Student: Which surface of the target, a MoaD family protein from Eubacteriales Family XIII, does this nanobody cover?

Target: MKIKYFAYYRQDTGRKSEELDLAPLTVLELLRYLGQRYGKRFSDRILYRGGEDINHQVIVLLNGRNIDFLQGNETIVQREDEVLLFPRIAGG

Starting nanobody: QVQLVESGGGLVQPGGRLRLSCAASGFTSTVAYMQWYRQSPGTERELVAAIFIGGGKPDYGDSVKGRFTISRDNAKTTVYLEMNSLKPEDTATYYCSALDEDEEYWGRGTQVTVSS

The two are predicted to dock like this:
Amino acid sequence: MKIKYFAYYRQDTGRKSEELDLAPLTVLELLRYLGQRYGKRFSDRILYRGGEDINHQVIVLLNGRNIDFLQGNETIVQREDEVLLFPRIAGG
Amino acid sequence: QVQLVESGGGLVQPGGRLRLSCAASGFTSTVAYMQWYRQSPGTERELVAAIFIGGGKPDYGDSVKGRFTISRDNAKTTVYLEMNSLKPEDTATYYCSALDEDEEYWGRGTQVTVSS
């Protein structure tokens, strides 16, 4: 699966994108994996309540679709999928 | 720099129709994920519809599926929300949002009121 990082998530991870060889998993499970991979600062930005939930500040697109139109946290990411992570920046 | 301006809101009777517009300017990127949100007082924002400027199928929230249509113009500078079979529950401030490579942008909103 391919993960793309946007805005200050690029600084948190030190990269614009990466390819991961993971078995299919939920979006929430994927973000927990990424949080452990890149440390507490990134984990706190993308996760809520110690990893029980996705942080409302992150926008997740799966193959160009916002997961809020899918199954949210429980949306399944396949090996061939592309996941985009955007931070919500303070809105008007 | 980037500005989003919503228009087309108003007062309409149940069963009526409205067309909202979101005019975008100041983008330096050709890739944007355009979204419509709505919010009534005392509620959380609800994602209503979304479309990629670069292509792909539009998406809709369950509460509006079959009644609302999101589209874009050929120049990809304006996104529309055609709202049919309007209900009192659709009463809200409607916001346009754009995600580009670096930022999330918001408009100021346009009011839609559905009342008999």

Tutor: The modelled site spans several strands, neighbouring loops and helices, and the C-terminal tail. Every structure and binding effect here is computed, so however plausible, none is a measurement. Numbering runs sequentially along each chain, with no antibody scheme. Replacements are always in the binder, and each variant is compared with the parent, the best design so far.

Student: The starting design has no reliable pose, so A32 in CDR1 has no known partners. Is A32I a good or bad idea for binding?

Tutor: A good idea: predicted affinity rises, and this becomes the parent. I32 rests against target F6 and F86. The larger, branched side chain probably gives the binder a hydrophobic foothold on those rings.

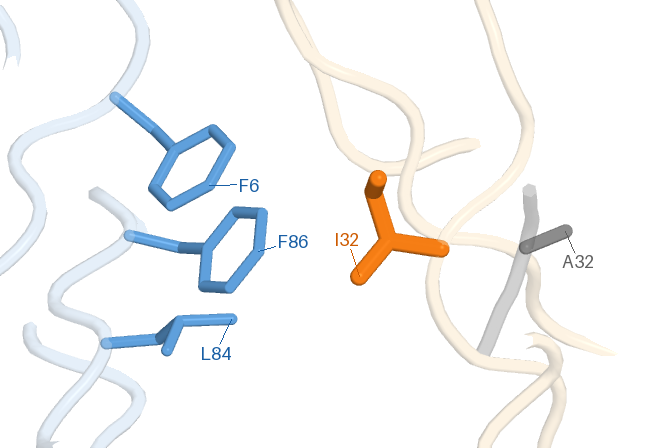
A32I is shown near target F6, L84 and F86, with the old side chain gray, the new one orange and target residues blue. Only one of the repeated predictions is pictured each time, with dashes for its possible hydrogen bonds; only those that persist from model to model count as bonds in the text.

Student: K57 in CDR2 makes no lasting contact. If I introduce K57I, does binding go down?

Tutor: No, predicted binding holds steady. Isoleucine finds no stable partner either, which may explain it. The parent stays.

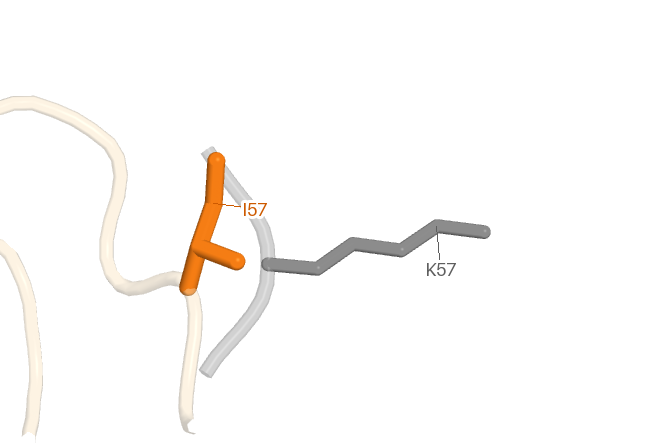
K57I is shown, with no target residue close enough to draw.

Student: I32 touches target F6 and F86, F52 touches target G64, and D102 grazes target A7. Do I32A, F52Y and D102R together make the binder stick better?

Tutor: No, predicted binding is worse, and no reliable pose remains. Giving up the isoleucine foothold is a likely cause, though the three effects cannot be separated.

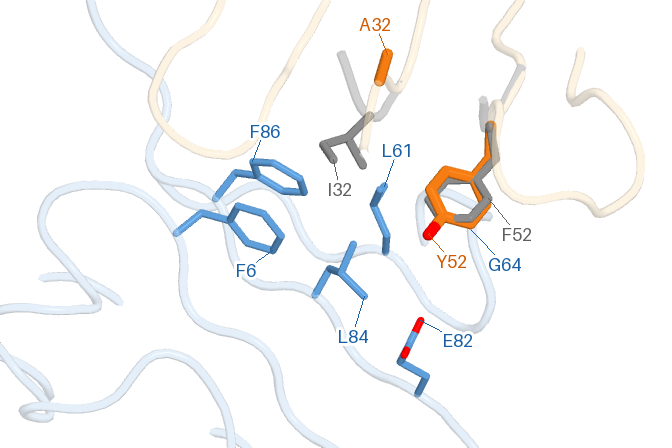
F52Y and I32A are shown with target F6, L61, G64, E82, L84 and F86.

Student: D59 lies against target R65 and F69, forming a salt bridge with the arginine. E104 in CDR3 packs and pairs with target R88. What would you expect from D59Y with E104I?

Tutor: Probably much weaker binding. The model cannot place this variant with confidence. Both acids become uncharged, so losing their arginine pairings is a reasonable explanation.

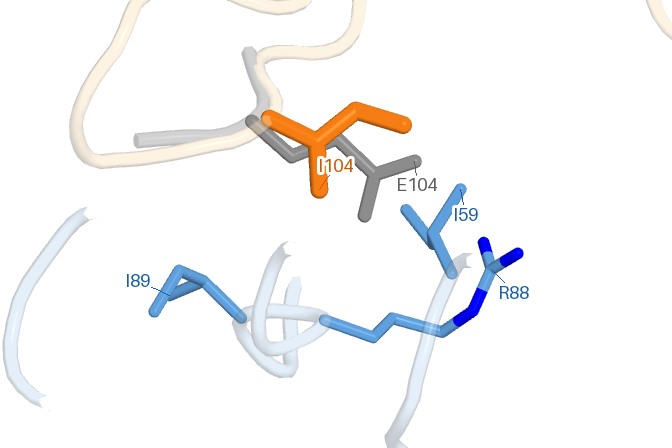
E104I is laid onto the parent's pose near target I59, R88 and I89.

Student: A50 sits against target F69. Should I expect A50L to leave binding intact, or change it?

Tutor: Change it, greatly for the worse, in the prediction. No convincing pose survives. Alanine already reaches the ring, so leucine probably needs more room than there is.

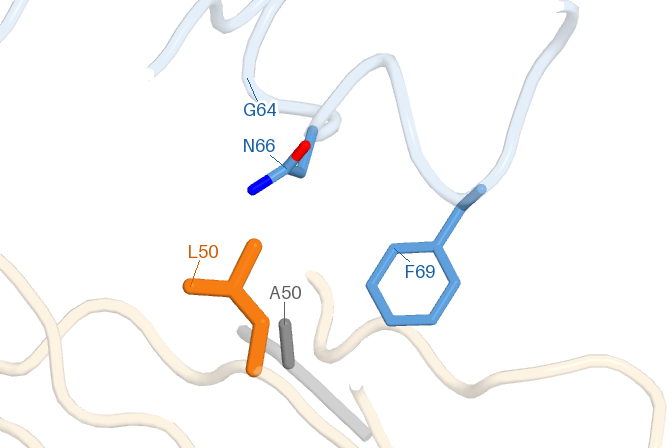
A50L is shown with target G64, N66 and F69.

Student: D59 pairs with target R65, while L99 touches target I59 and F86. How do D59L and L99P together affect the bound state?

Tutor: The modelled bound state is strongly destabilised, with no dependable pose. Leucine cannot form the salt bridge, and proline may distort CDR3 while covering less hydrophobic surface. Either could be responsible.

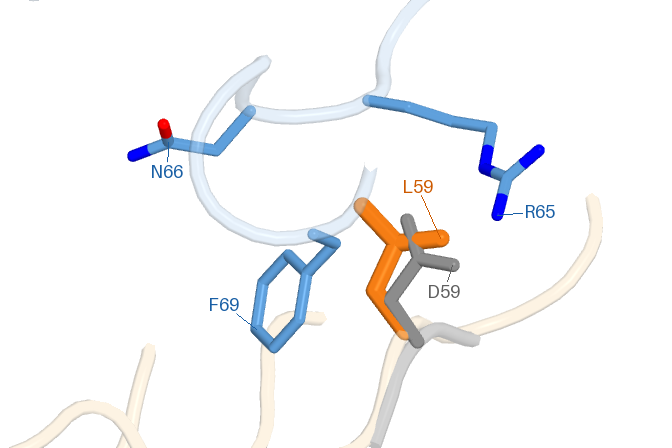
D59L is laid onto the parent's pose near target R65, N66 and F69.

Student: T30 has no regular partner on the target. T30S: good idea or bad?

Tutor: Neither, really. Predicted binding holds steady, and the parent keeps T30. Serine also makes no lasting contact, so the lost methyl group seems unimportant.

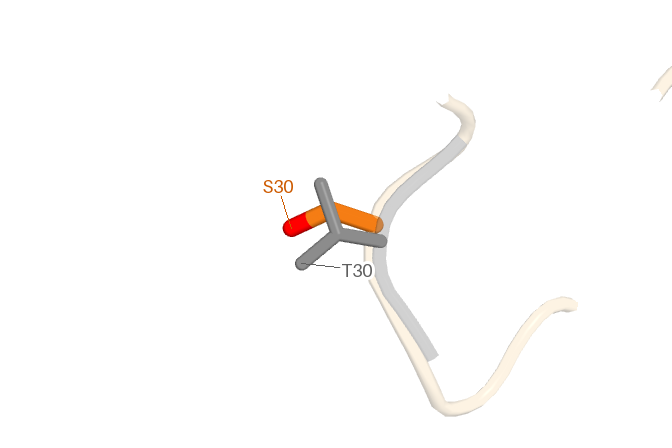
T30S is shown, with no target residue near enough to appear.

Student: E101 touches target F6, bonds backbone to backbone with target A7 and forms a salt bridge with target R10. I32 and D59 still meet their aromatic and arginine partners. Does binding drop with I32F, D59K and E101A?

Tutor: Yes, predicted binding drops sharply, and the pose becomes uncertain. Lysine may repel target R65, alanine cannot pair with target R10, and phenylalanine may crowd the aromatic patch. Their shares are unknown.

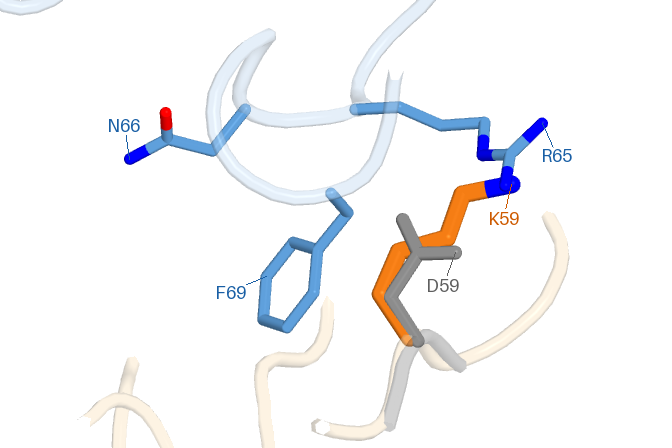
D59K is laid onto the parent's pose near target R65, N66 and F69.

Student: F52 touches target G64, G55 has no steady partner, and E103 lies against target I89. Do F52Y, G55K and E103A improve binding?

Tutor: Yes, predicted binding improves greatly, and all three enter the parent. Y52 reaches target L61 as well as G64, K55 makes no lasting contact, and A103 just brushes target I89, A90 and G91. Binder E104 gains backbone hydrogen bonds to target I89 and G91, while binder Y105 settles against that glycine. A small, neutral residue at 103 may let the tail lie along CDR3, but no single replacement can take the credit.

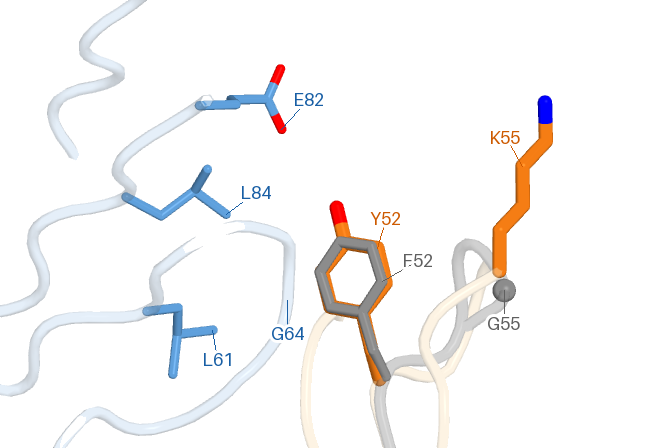
F52Y and G55K are shown with target L61, G64, E82 and L84.

Student: D59 still touches target F69 and pairs with target R65. What would you expect D59Q alone to do?

Tutor: Probably weaken binding. Q59 keeps both neighbours and hydrogen-bonds to the backbone of target G64 and N66, but the salt bridge goes, as does the bond from binder Q35 to target N66. Polarity apparently cannot stand in for the charge, which fits the earlier losses involving this position.

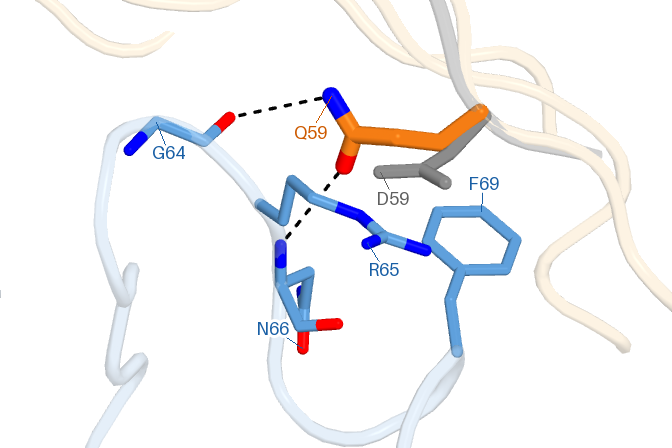
D59Q is shown with target G64, R65, N66 and F69.

Student: Y52 covers target L61 and G64, and E101 meets target F6, A7 and R10. Do Y52K and E101N leave binding intact?

Tutor: They change predicted binding much for the worse. K52 keeps only target G64, and N101 retains target F6 and A7 but lacks the salt bridge. Binder E104 gains contact with target I59, yet its backbone bonds to the tail disappear, along with the packing of binder Y105. Losing the ring and the charge together may shift the whole fit.

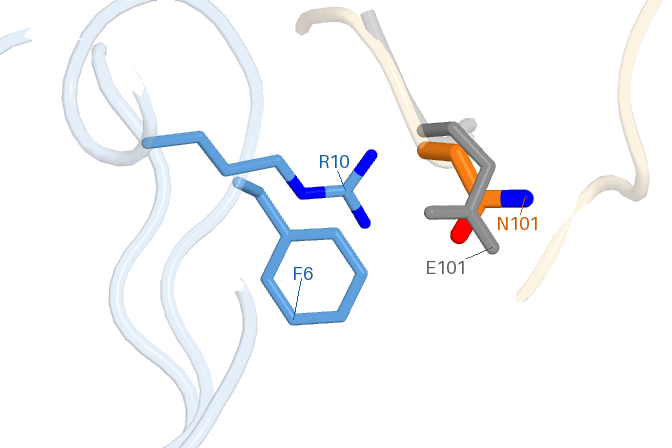
E101N is shown with target F6 and R10.

Student: Y33 lies against target L61 and N66 and hydrogen-bonds to the latter's backbone. What does Y33F do to the bound state?

Tutor: It is predicted to destabilise it. F33 keeps the packing but loses the hydrogen bond, and binder D59 no longer packs against target R65. The hydroxyl probably helps hold this region in register.

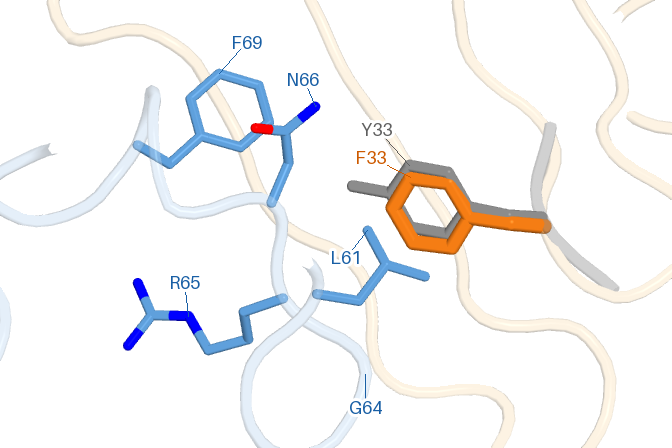
Y33F is shown with target L61, G64, R65, N66 and F69.

Student: L99 rests on target I59 and F86. Is L99H a good or bad idea?

Tutor: A bad one: predicted binding drops. Histidine touches the same residues, while binder Y52 gains target L84 and binder D59 bonds to the backbone of target N66. However, binder Y33 and Q35 lose their hold on that asparagine. A flat, polar ring likely suits this hydrophobic spot less well and displaces its neighbours.

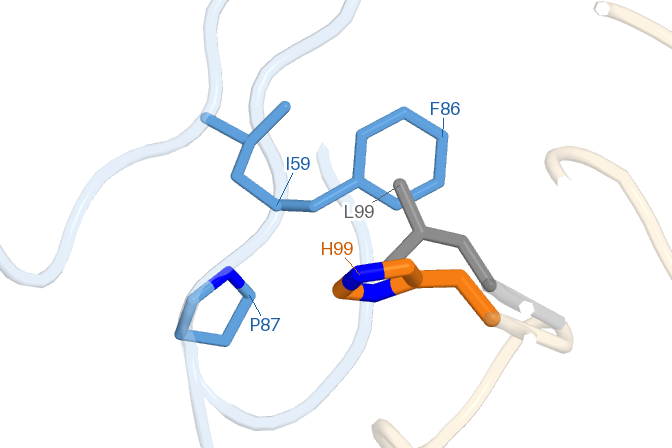
L99H is shown with target I59, F86 and P87.

Student: Neither K57 nor P58 steadily touches the target. If I introduce K57I with P58T, does binding go down?

Tutor: No, predicted binding goes up, and both join the parent. I57 now leans on target R65, T58 has no steady partner, and binder A103 packs more fully against target I89. K57I alone made no difference earlier. Removing proline may let isoleucine reach the arginine's hydrocarbon stem, but the parent has also changed since then.

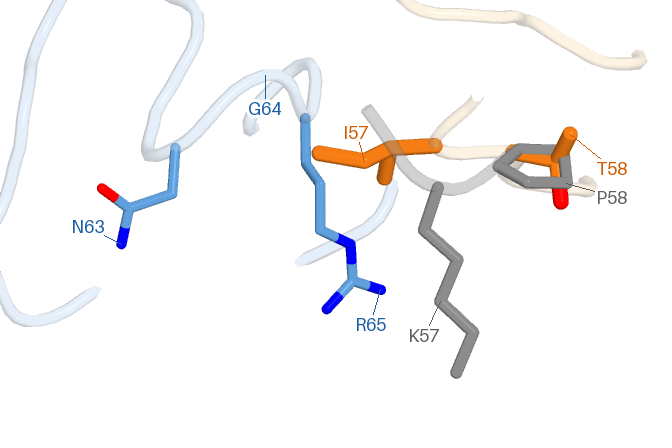
K57I and P58T are shown with target N63, G64 and R65.

Student: I32 touches target F6 and F86, Y52 target L61 and G64, and D59 target R65 and F69. Do I32L, Y52S and D59Y make it stick better?

Tutor: No, predicted binding is far worse, with no trustworthy pose. The variant reshapes the foothold, removes a ring and abandons a salt bridge. That last loss fits the D59Q result, though any of them could contribute.

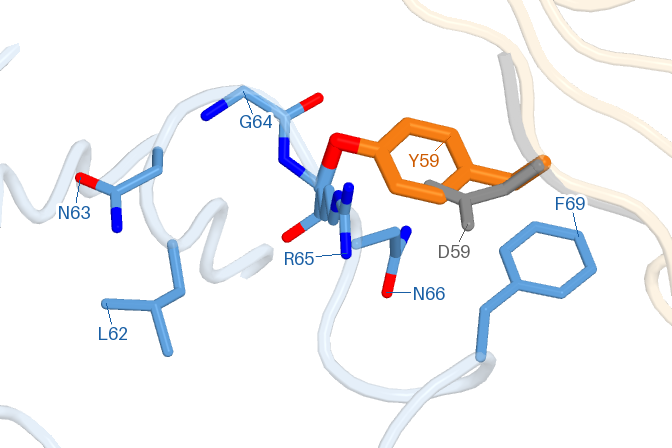
D59Y is shown with target L62, N63, G64, R65, N66 and F69.

Student: I57 lies on target R65, and I32 and Y52 keep those same partners. What would you expect from I32V, Y52V and I57W?

Tutor: Probably a large loss of binding. The model finds no reliable placement. The valines may leave gaps over the strands, and tryptophan may be too bulky, but nothing here separates these possibilities.

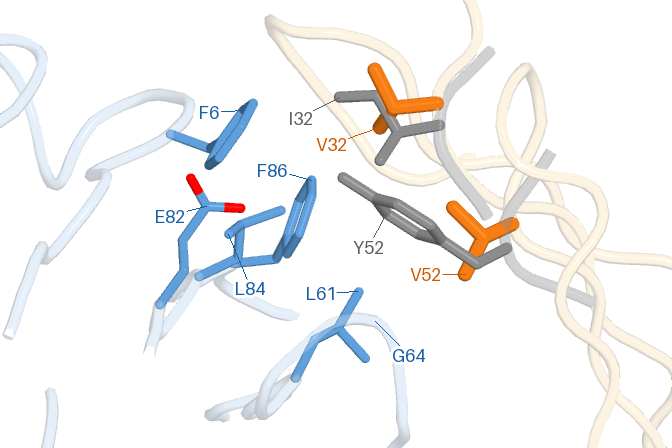
Y52V and I32V are shown with target F6, L61, G64, E82, L84 and F86.

Student: E101 has its contacts with target F6 and A7 and its salt bridge to target R10. Does E101Y leave binding intact?

Tutor: It leaves predicted binding about intact, and the parent keeps E101. Y101 preserves the packing and the backbone bond to target A7, and adds a hydrogen bond to target R10 involving backbone. Binder I32 loses target F6, while binder D102 takes over the salt bridge. That handover may be why the charge at 101 is dispensable here.

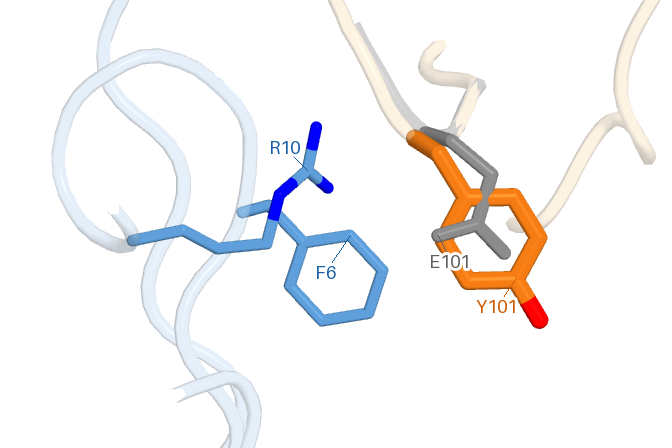
E101Y is shown with target F6 and R10.

Student: T30 has no steady partner, I32 rests on target F6 and F86, and A103 on target I89. How do T30S, I32A and A103D affect the bound state?

Tutor: The computed bound state is strongly destabilised. S30 stays out of contact, A32 only grazes target F86, and D103 still touches target I89. Binder E104 loses its backbone bonds to the tail, and binder Y105 loses target G91. Both the foothold and the grip on the tail appear compromised.

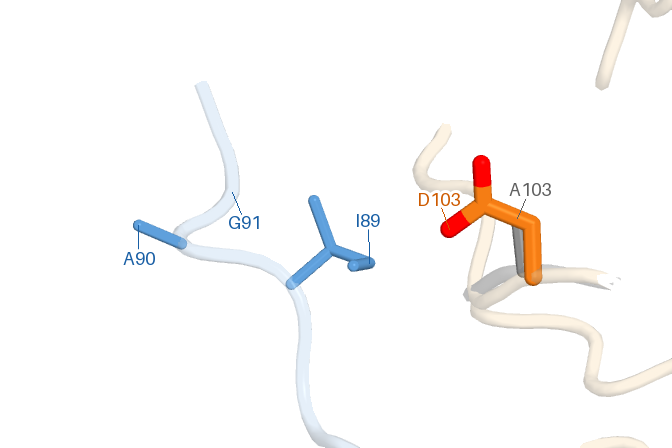
A103D is shown with target I89, A90 and G91.

Student: And just I32A with A103D, from the same contacts with target F6, F86 and I89: good idea or bad?

Tutor: Bad: predicted affinity again falls steeply, so T30S is not needed for the loss. A32 and D103 merely brush target F86 and I89 respectively, and the same tail contacts vanish. Those contacts were also absent with E103, suggesting that an acid here disfavours them, though I32A may account for much of the drop.

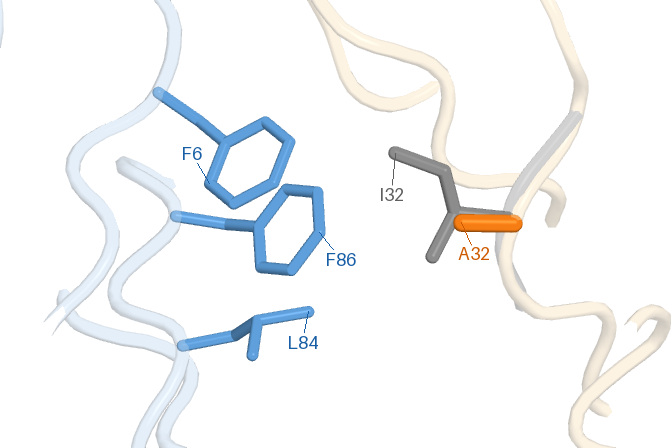
I32A is shown with target F6, L84 and F86.

Student: Which design is best overall?

Tutor: The parent carrying A32I, F52Y, G55K, K57I, P58T and E103A. It has a confident modelled interface and is predicted to bind far better than the start.

Final nanobody: QVQLVESGGGLVQPGGRLRLSCAASGFTSTVIYMQWYRQSPGTERELVAAIYIGKGITDYGDSVKGRFTISRDNAKTTVYLEMNSLKPEDTATYYCSALDEDAEYWGRGTQVTVSS

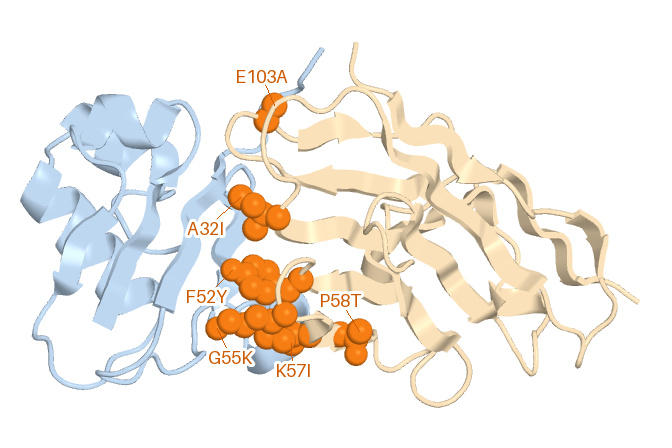
The final complex is shown with the target pale blue, the binder pale orange and side chains that differ from the start as orange spheres.

Student: What does this target want from a binder?

Tutor: The predictions favor hydrophobic side chains of the right size over the strands: binder I32 on target F6 and F86, and binder L99 on target I59 and F86. Binder Y52 covers target L61 and G64, though its individual contribution is unresolved. Target F69 favors a small neighbour at binder position 50, and target N66 takes hydrogen bonds from binder Y33 and Q35.

Acids meet the target's arginines. Binder D59 pairs with target R65, with binder I57 packed alongside, and binder E104 pairs with target R88. Target R10 can take its partner from binder position 101 or 102. A small, neutral residue at binder position 103 accompanies backbone pairing between CDR3 and the target's tail.

The predictions argue against shrinking I32, enlarging A50, removing the Y33 hydroxyl, neutralising D59 or putting a polar ring at 99. Less certainly, they also discourage an acid at 103.